# Point Changes in a Minibinder for Aminodeoxychorismate/Anthranilate Synthase Component II

The target is aminodeoxychorismate/anthranilate synthase component II from Parvularculaceae, possibly a single domain of it. The binder is a 65-residue minibinder with three helices. All structures and outcomes here are computed, and however plausible the binding effects look, none has been measured.

Target sequence: MILVVDLYDSFVETLARYVREAGAETQVVRHDTLDLKVVEDIAPRAIILSPGPGRPSDIPICTQIIQHFPQLPILGVCLGHQALADAYGGATILSPDPMHGRPSLVRHEGDPLFSKVPNPFQAGRYHSLLGRLPDEGPLKAIAWSSDGLVMALRHRDRPHMGVQFHPESLLTPDGHQIIANFLQDGLG

Starting binder sequence: MSRFQRIYAEAFAILFKEYEPEKSVDINDLVALDAFVFENFLDIYEKHPEFRSKLEEKVEELENQ

Modelled complex:
């Protein structure tokens, strides 16, 4: 069972569909019906934090989940990626290059999250905010926009990953492969 | 691009037009279609709570063609 925490994402059913296509069962649950007890009772094998409006501080359950489940695989998407940055000593800041529905090239250095994904690859971006990593800490950048903005991150020791772009967007043709890779890396 | 992803976005645009016919999008323009869904879903869900369930029905209908 893979829990998809719906932060009110227009394409949350695409994320859930990609999980099912990778061979896993999934449950989509809106964040306003969750607390840590409910998540524990569901006993998921992994969690996906969907995109959504606003910033991580508006939806504190996101950082609470990240902090409470250090050994559980977690993928944060857009807002969820920013929550990962916040949870591990980074910040959510105004992006120096905000994007509102444009394809962007993203490069990577072969992190397992991008196995069988072209380098660079096209990704849809919808964000005015950016997850900023601290100079030192447990997170590392694993993908970048052409002008060097961090587009993906990973915890060095825990199975926690984030992507600033939208795998579920029509503008991200390899989004399904990225979700499959998360499940293979996190569950394997 | 997955077939489901395209069907979902097309279903959204088709159903949305029944509610707000003054706003439309060329479903053959993928950049515009993707942006249309992202820009309009919160408003339409707030104004018309039944939209989400009707969208699920429309997606299923199109998938079964």
């Amino acid at each position: 069972m893979i829990l998809v925490v719906d932060l009110y994402d227009s394409f949350v059913e695409t994320l859930a569909r990609y999980v099912r296509e990778a061979g896993a069962e999934t449950q989509v649950v809106r964040h306003d019906t969750l607390d840590l007890k409910v998540v524990e009772d569901i006993a998921p094998r992994a969690i996906i934090l969907s995109p959504g409006p606003g910033r991580p501080s508006d939806i504190p359950i996101c950082t609470q989940i990240i902090q409470h489940f250090p050994q559980l695989p977690i993928l944060g998407v857009c807002l969820g990626h920013q929550a990962l940055a916040d949870a591990y000593g980074g910040a959510t800041i105004l992006s120096p290059d905000p994007m509102h529905g444009r394809p962007s090239l993203v490069r990577h250095e072969g992190d397992p999250l991008f196995s069988k994904v072209p380098n660079p690859f096209q990704a849809g971006r919808y964000h005015s905010l950016l997850g900023r990593l601290p100079d030192e800490g447990p997170l590392k950048a694993i993908a970048w926009s052409s002008d060097g903005l961090v587009m993906a991150l990973r915890h060095r020791d825990r199975p926690h990953m984030g992507v600033q772009f939208h795998p579920e967007s029509l503008l991200t043709p390899d989004g399904h492969q990225i979700i499959a890779n998360f499940l293979q890396d996190g569950l394997g | 691009m997955s077939r489901f992803q395209r069907i979902y976005a097309e279903a959204f645009a088709i159903l949305f037009k029944e509610y707000e016919p003054e706003k439309s999008v060329d479903i053959n323009d993928l950049v515009a279609l993707d942006a249309f869904v992202f820009e309009n879903f919160l408003d339409i869900y707030e104004k018309h709570p039944e939209f989400r369930s009707k969208l699920e029905e429309k997606v299923e209908e199109l998938e079964n063609q």

In the starting model, helix 1 of the binder lies against target residues E13, T14, R17 and Y18, with Q5 also reaching the loop at E168, S169 and L170. Helix 2 covers the center: D34 hydrogen-bonds to Y126, S169 and the backbone of L170, while F38 packs against F11, Y126 and H166, and F41 against Y8, D9 and S10. On helix 3, R52 and E63 form salt bridges with D6 and R17, and E56 sits near E13, which carries the same charge. This design is the first reference; each trial is compared with the reference of the moment.

## 1. Trial 1: M1W + Y8T + V31S

The changes M1W, Y8T and V31S are together predicted to destabilize the complex severely, and the reference stays. Before them, binder M1 packs on L170, V31 packs on L171, and binder Y8 packs on F11 and hydrogen-bonds to the backbone of S10. The variant has no reliable modelled placement, so its new contacts cannot be described. One plausible reason is that T8 and S31 offer less nonpolar surface, but the three changes are not separated.

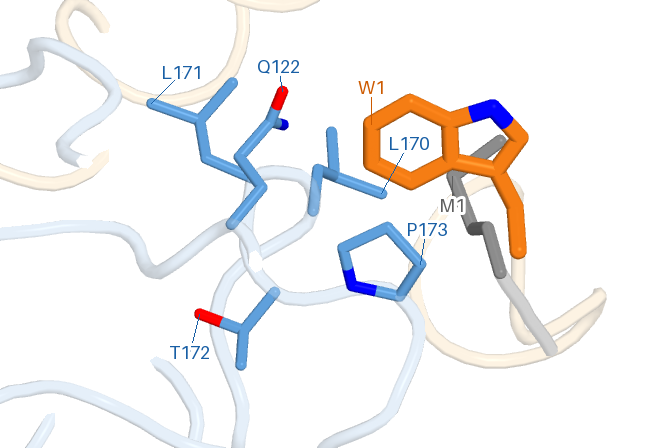
Close-up of M1W near target residues Q122, L170, L171, T172 and P173, with the old side chain gray, the new one orange and the target blue. The close-ups each come from a single predicted structure, whose polar contacts are dashed; the text goes by what most predictions agree on, which may be fewer bonds.

## 2. Trial 2: D34K + F38W + R52I

With D34K, F38W and R52I, predicted affinity is far lower; the reference is unchanged. D34 had hydrogen bonds to Y126, S169 and the L170 backbone, F38 an aromatic contact with F11 and Y126, and R52 a salt bridge with D6. The model gives no trustworthy arrangement for the replacements. Lysine reverses the charge at 34 and isoleucine removes it at 52, which may contribute, though no single change can be blamed.

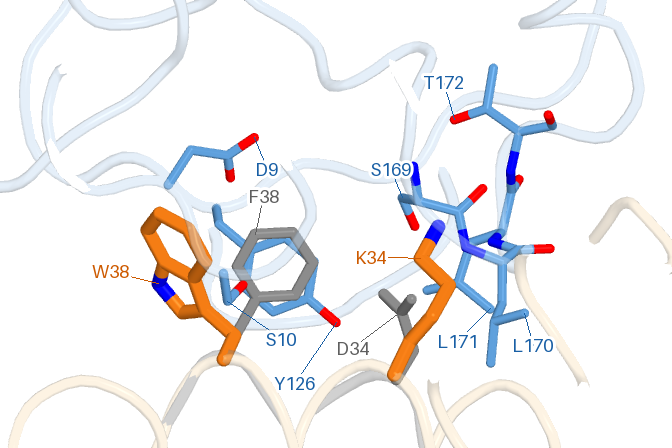
Close-up of D34K and F38W, the variant laid onto the earlier design's pose, with target residues D9, S10, Y126, S169, L170, L171 and T172.

## 3. Trial 3: Y8W + R52F

Y8W and R52F are expected to hurt binding badly, so neither is kept. Binder Y8 had been packing on F11 and bonding to the S10 backbone, while R52 paired with D6. Again the predicted pose is too uncertain to read. Phenylalanine cannot replace arginine's charge beside D6, a possible cost, but tryptophan at 8 changes size and polarity at the same time.

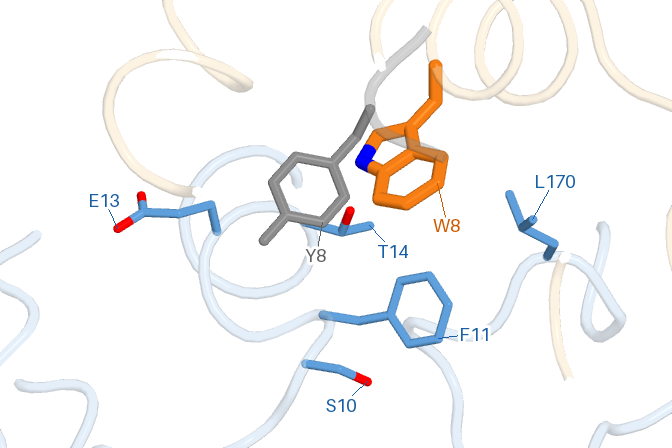
Close-up of Y8W with target residues S10, F11, E13, T14 and L170.

## 4. Trial 4: F38M + F41Y

The pair F38M and F41Y is predicted to destabilize the complex, and the reference remains the starting design. M38 still packs on F11 and Y126 but leaves H166. Y41 keeps its neighbors and adds a hydrogen bond to the backbone of target Y8. Meanwhile, binder Y8 loses its hydrogen bond to the S10 backbone. That loss, together with the missing aromatic ring at 38, may outweigh the gain at 41; the trial cannot say which change matters more.

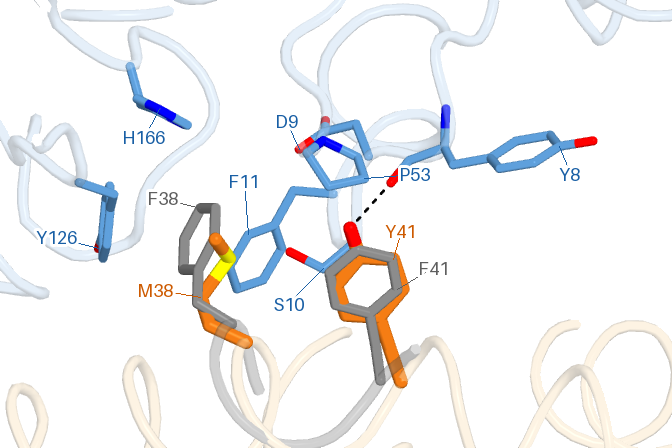
Close-up of F38M and F41Y with target residues Y8, D9, S10, F11, P53, Y126 and H166.

## 5. Trial 5: Q5K + F38R

Q5K and F38R together are predicted to stabilize the complex, and both are carried forward in the new reference. K5 keeps the hydrogen bond to Y18 and the packing on T14, S169 and L170, and its side chain now bonds to the backbone of P167, S169 and T172. R38 gives up H166, stays packed on F11 and Y126, and forms salt bridges with D9 and E168. A positive charge between two acids is a likely source of the gain, though K5 may share in it.

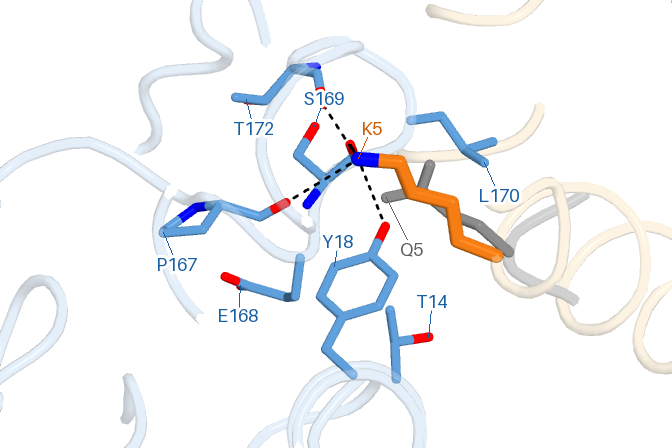
Close-up of Q5K with target residues T14, Y18, P167, E168, S169, L170 and T172.

## 6. Trial 6: R3E + E20H + E56L

Predicted affinity is higher with R3E, E20H and E56L, and all three join the reference. Positions 3 and 20 show no steady contact with the target before or after. E56 had none in this reference either, whereas L56 packs on E13. Replacing an acid near another acid with a neutral side chain plausibly eases repulsion, but the contributions of E3 and H20 remain unresolved.

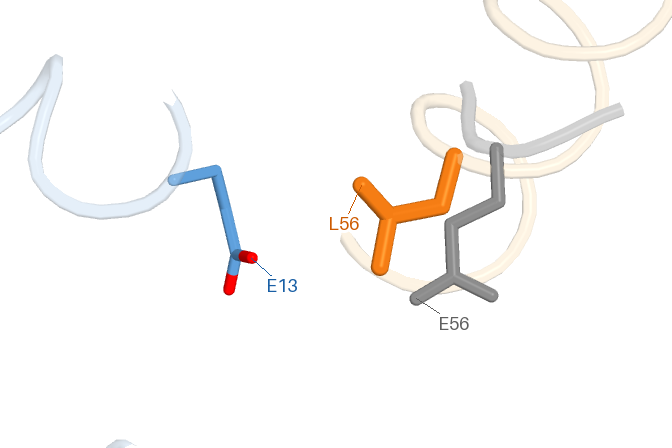
Close-up of E56L with target residue E13.

## 7. Trial 7: K5E + Y45L

K5E and Y45L are expected to hurt, and the reference keeps K5 and Y45. E5 retains the hydrogen bond to Y18 and packing on L170, but loses the contacts with T14 and S169 and the bonds to the loop backbone. At 45, both tyrosine and leucine only graze R30. The contacts therefore point toward position 5, where the reversed charge and shorter side chain may suit the site less well, without proving it.

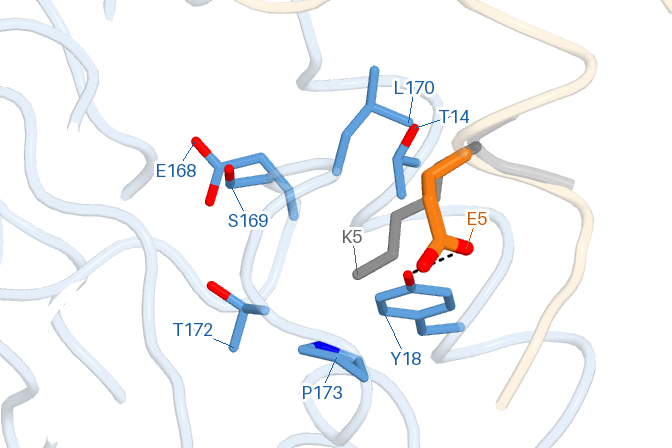
Close-up of K5E with target residues T14, Y18, E168, S169, L170, T172 and P173.

## 8. Trial 8: R6L + V59A

The combination of R6L and V59A is predicted to stabilize the complex, so L6 and A59 enter the reference. The direct contacts hardly explain this: residue 6 touches L170 only lightly in either form, and residue 59 does not reach the target. Elsewhere, L42 gains packing on P53 and binder Y45 on target Y8, while R52 loses a salt bridge with E13. The origin of the improvement stays open.

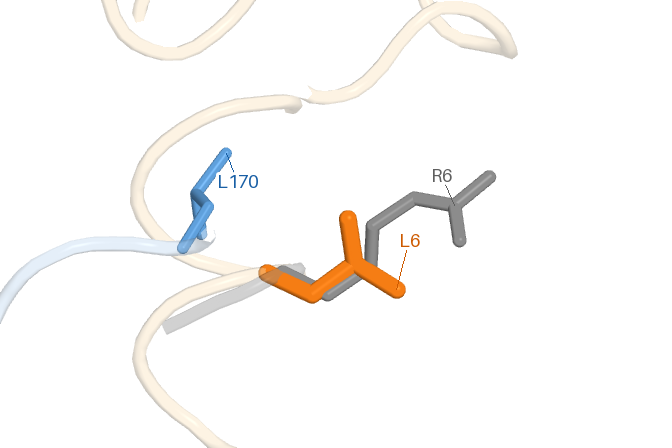
Close-up of R6L with target residue L170.

## 9. Trial 9: L6K + F41N

L6K and F41N lower the predicted affinity, and the reference does not move. K6 makes the same faint contact with L170 as L6 did. N41 still packs on S10 but no longer on D9, and binder Y8 loses its hydrogen bond to the S10 backbone. Asparagine is smaller and more polar than phenylalanine, a reasonable explanation for weaker packing, although K6 was changed alongside it.

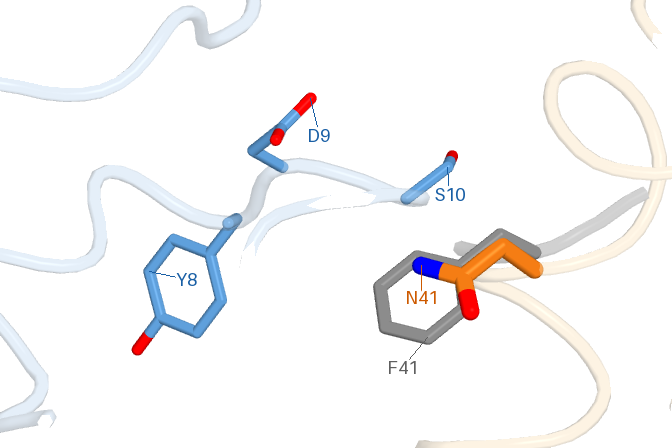
Close-up of F41N with target residues Y8, D9 and S10.

## 10. Trial 10: E39W + R52G

For E39W and R52G, predicted affinity is essentially unchanged, and the reference is retained. W39 brushes Y126, where E39 had no steady contact. G52 has no side chain to reach D6, so that salt bridge disappears. Elsewhere, D34 gains packing on S169 and R38 gains a salt bridge with D9. These gains may offset the lost charge pair, so the bridge at 52 is not shown to be indispensable.

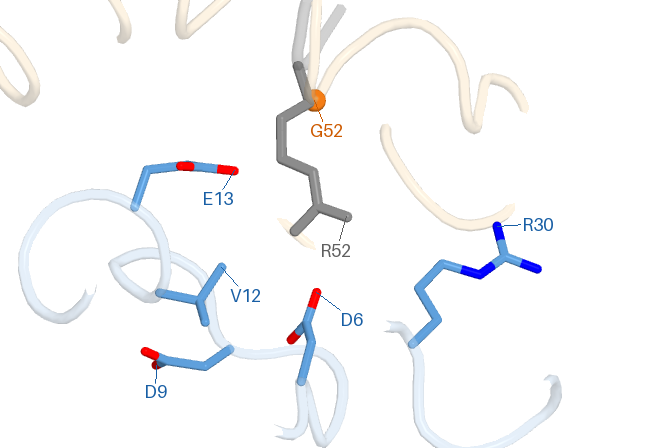
Close-up of R52G with target residues D6, D9, V12, E13 and R30.

## 11. Trial 11: F4A + E63D

F4A and E63D are predicted to destabilize the complex strongly; F4 and E63 remain. A4 keeps contact with R17 but not T14, and K5 also loses T14 and Y18. D63, by contrast, still forms the salt bridge with R17. The small alanine, which leaves less surface to pack, is the likelier cause, but the shorter acid at 63 is not cleared.

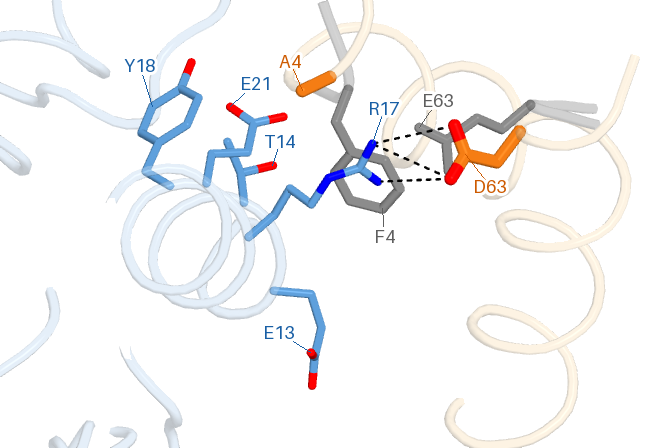
Close-up of F4A and E63D with target residues E13, T14, R17, Y18 and E21.

## 12. Trial 12: E3G + L56F

E3G and L56F are expected to hurt, and the reference is kept. In this reference E3 hydrogen-bonds to Y18; G3 has no side chain to do so and makes no steady contact. F56 packs on E13, just as L56 did. The lost hydrogen bond is the clearer difference, yet a penalty from the larger ring at 56 cannot be excluded.

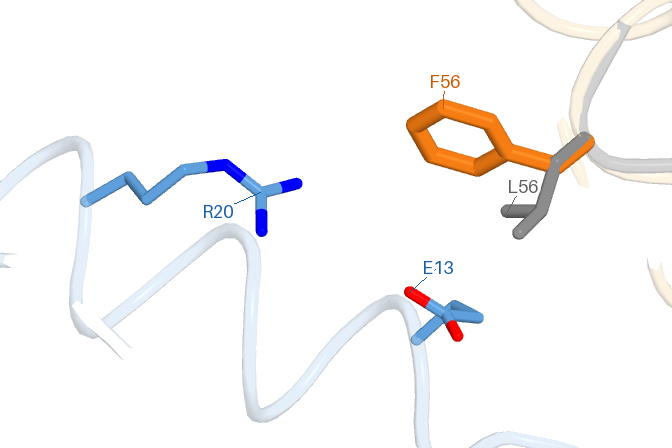
Close-up of L56F with target residues E13 and R20.

## 13. Trial 13: K5G + Y45E

K5G and Y45E together are predicted to stabilize the complex, and both are carried forward. G5 gives up the many contacts of K5, leaving only light touches on F11, T14, Y18 and L170. E45 replaces tyrosine's hydrogen bond to R30 with a salt bridge. S2 also gains a hydrogen bond to E21 and packing on H176. The opposite charges of E45 and R30 offer a sensible reason for the gain; why losing K5 is tolerated is less clear.

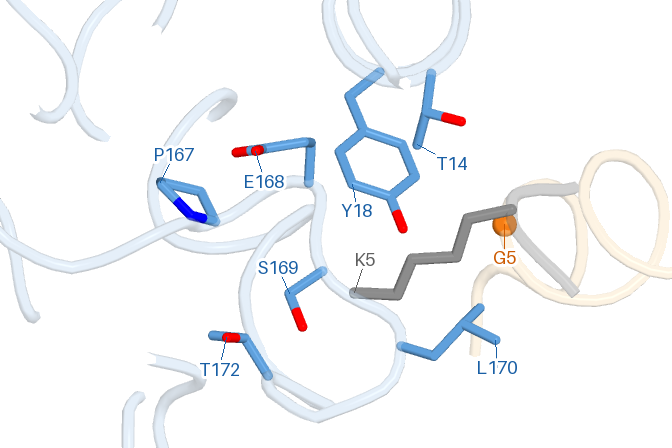
Close-up of K5G with target residues T14, Y18, P167, E168, S169, L170 and T172.

## 14. Trial 14: V37I + R38F + L56E

With V37I, R38F and L56E, predicted affinity drops sharply, and the reference stands. I37 packs on F11 as V37 did. F38 keeps F11 and Y126 and its backbone bonds to S10, but the salt bridges with D9 and E168 are gone. E56 places a negative charge near E13 again. Losing favorable charge pairing at 38 and restoring like charges at 56 could both contribute.

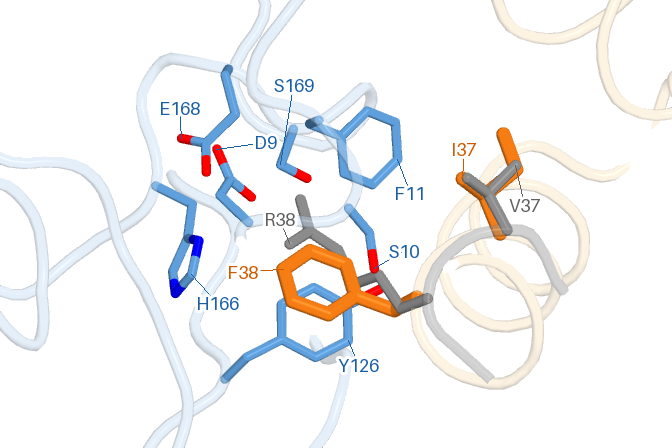
Close-up of R38F and V37I with target residues D9, S10, F11, Y126, H166, E168 and S169.

## 15. Trial 15: D34P + F41I

D34P and F41I are predicted to destabilize the complex greatly, and neither is adopted. D34 had hydrogen bonds to Y126, S169 and the L170 backbone, and F41 packed on S10. The variant's position on the target cannot be modelled with confidence. Proline's side chain cannot supply the polar contacts of aspartate, a likely part of the problem, though I41 also removes an aromatic ring.

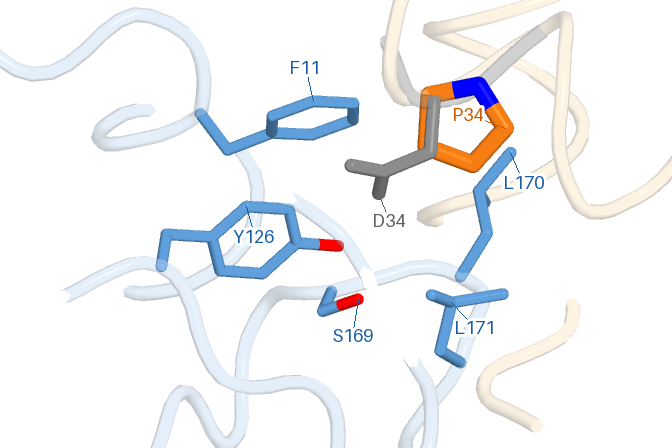
Close-up of D34P, the variant laid onto the earlier design's pose, with target residues F11, Y126, S169, L170 and L171.

## The final design

The best design is the reference set in trial 13, predicted to bind far more strongly than the start. It carries R3E, Q5G, R6L, E20H, F38R, Y45E, E56L and V59A.

Final binder sequence: MSEFGLIYAEAFAILFKEYHPEKSVDINDLVALDAFVRENFLDIEEKHPEFRSKLLEKAEELENQ

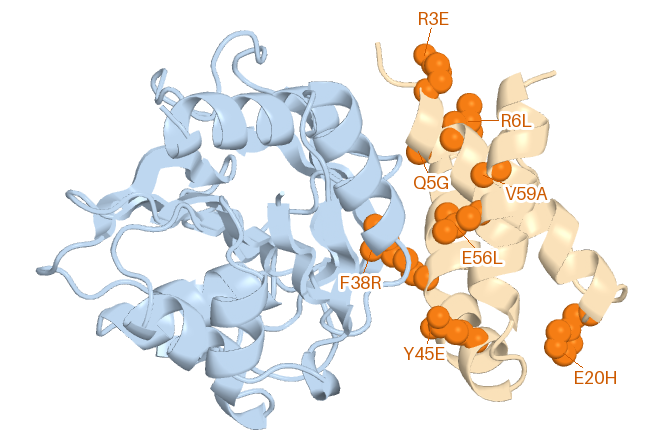
The whole final complex, target pale blue and binder pale orange, with the side chains that differ from the start as orange spheres.

## What this target wants from a binder

The predictions favor a helix 2 that combines packing with matched charge. At 38, arginine suits the space between D9 and E168 while still packing on F11 and Y126; variants with phenylalanine, methionine or tryptophan there fared worse, always with other changes present. At 34, aspartate is worth keeping for its hydrogen bonds to Y126, S169 and L170, since the lysine and proline variants both failed badly in prediction. Phenylalanine at 41 is the safest choice near S10, and glutamate at 45 matches R30.

On helix 1, F4 appears useful for packing on T14 and R17, and binder Y8 for reaching F11 and the S10 backbone. Position 5 is less simple: lysine and glycine both appear in improved designs, while glutamate appears in a worse one. On helix 3, a neutral leucine at 56 looks better than an acid beside E13, and E63 pairs with R17. R52 can pair with D6, but its glycine variant held steady, so its importance is uncertain.

What to avoid, on these predictions, is negative charge near E13, loss of positive charge between D9 and E168, and removal of the polar group at 34. Because every trial combined changes, these remain preferences to test one at a time.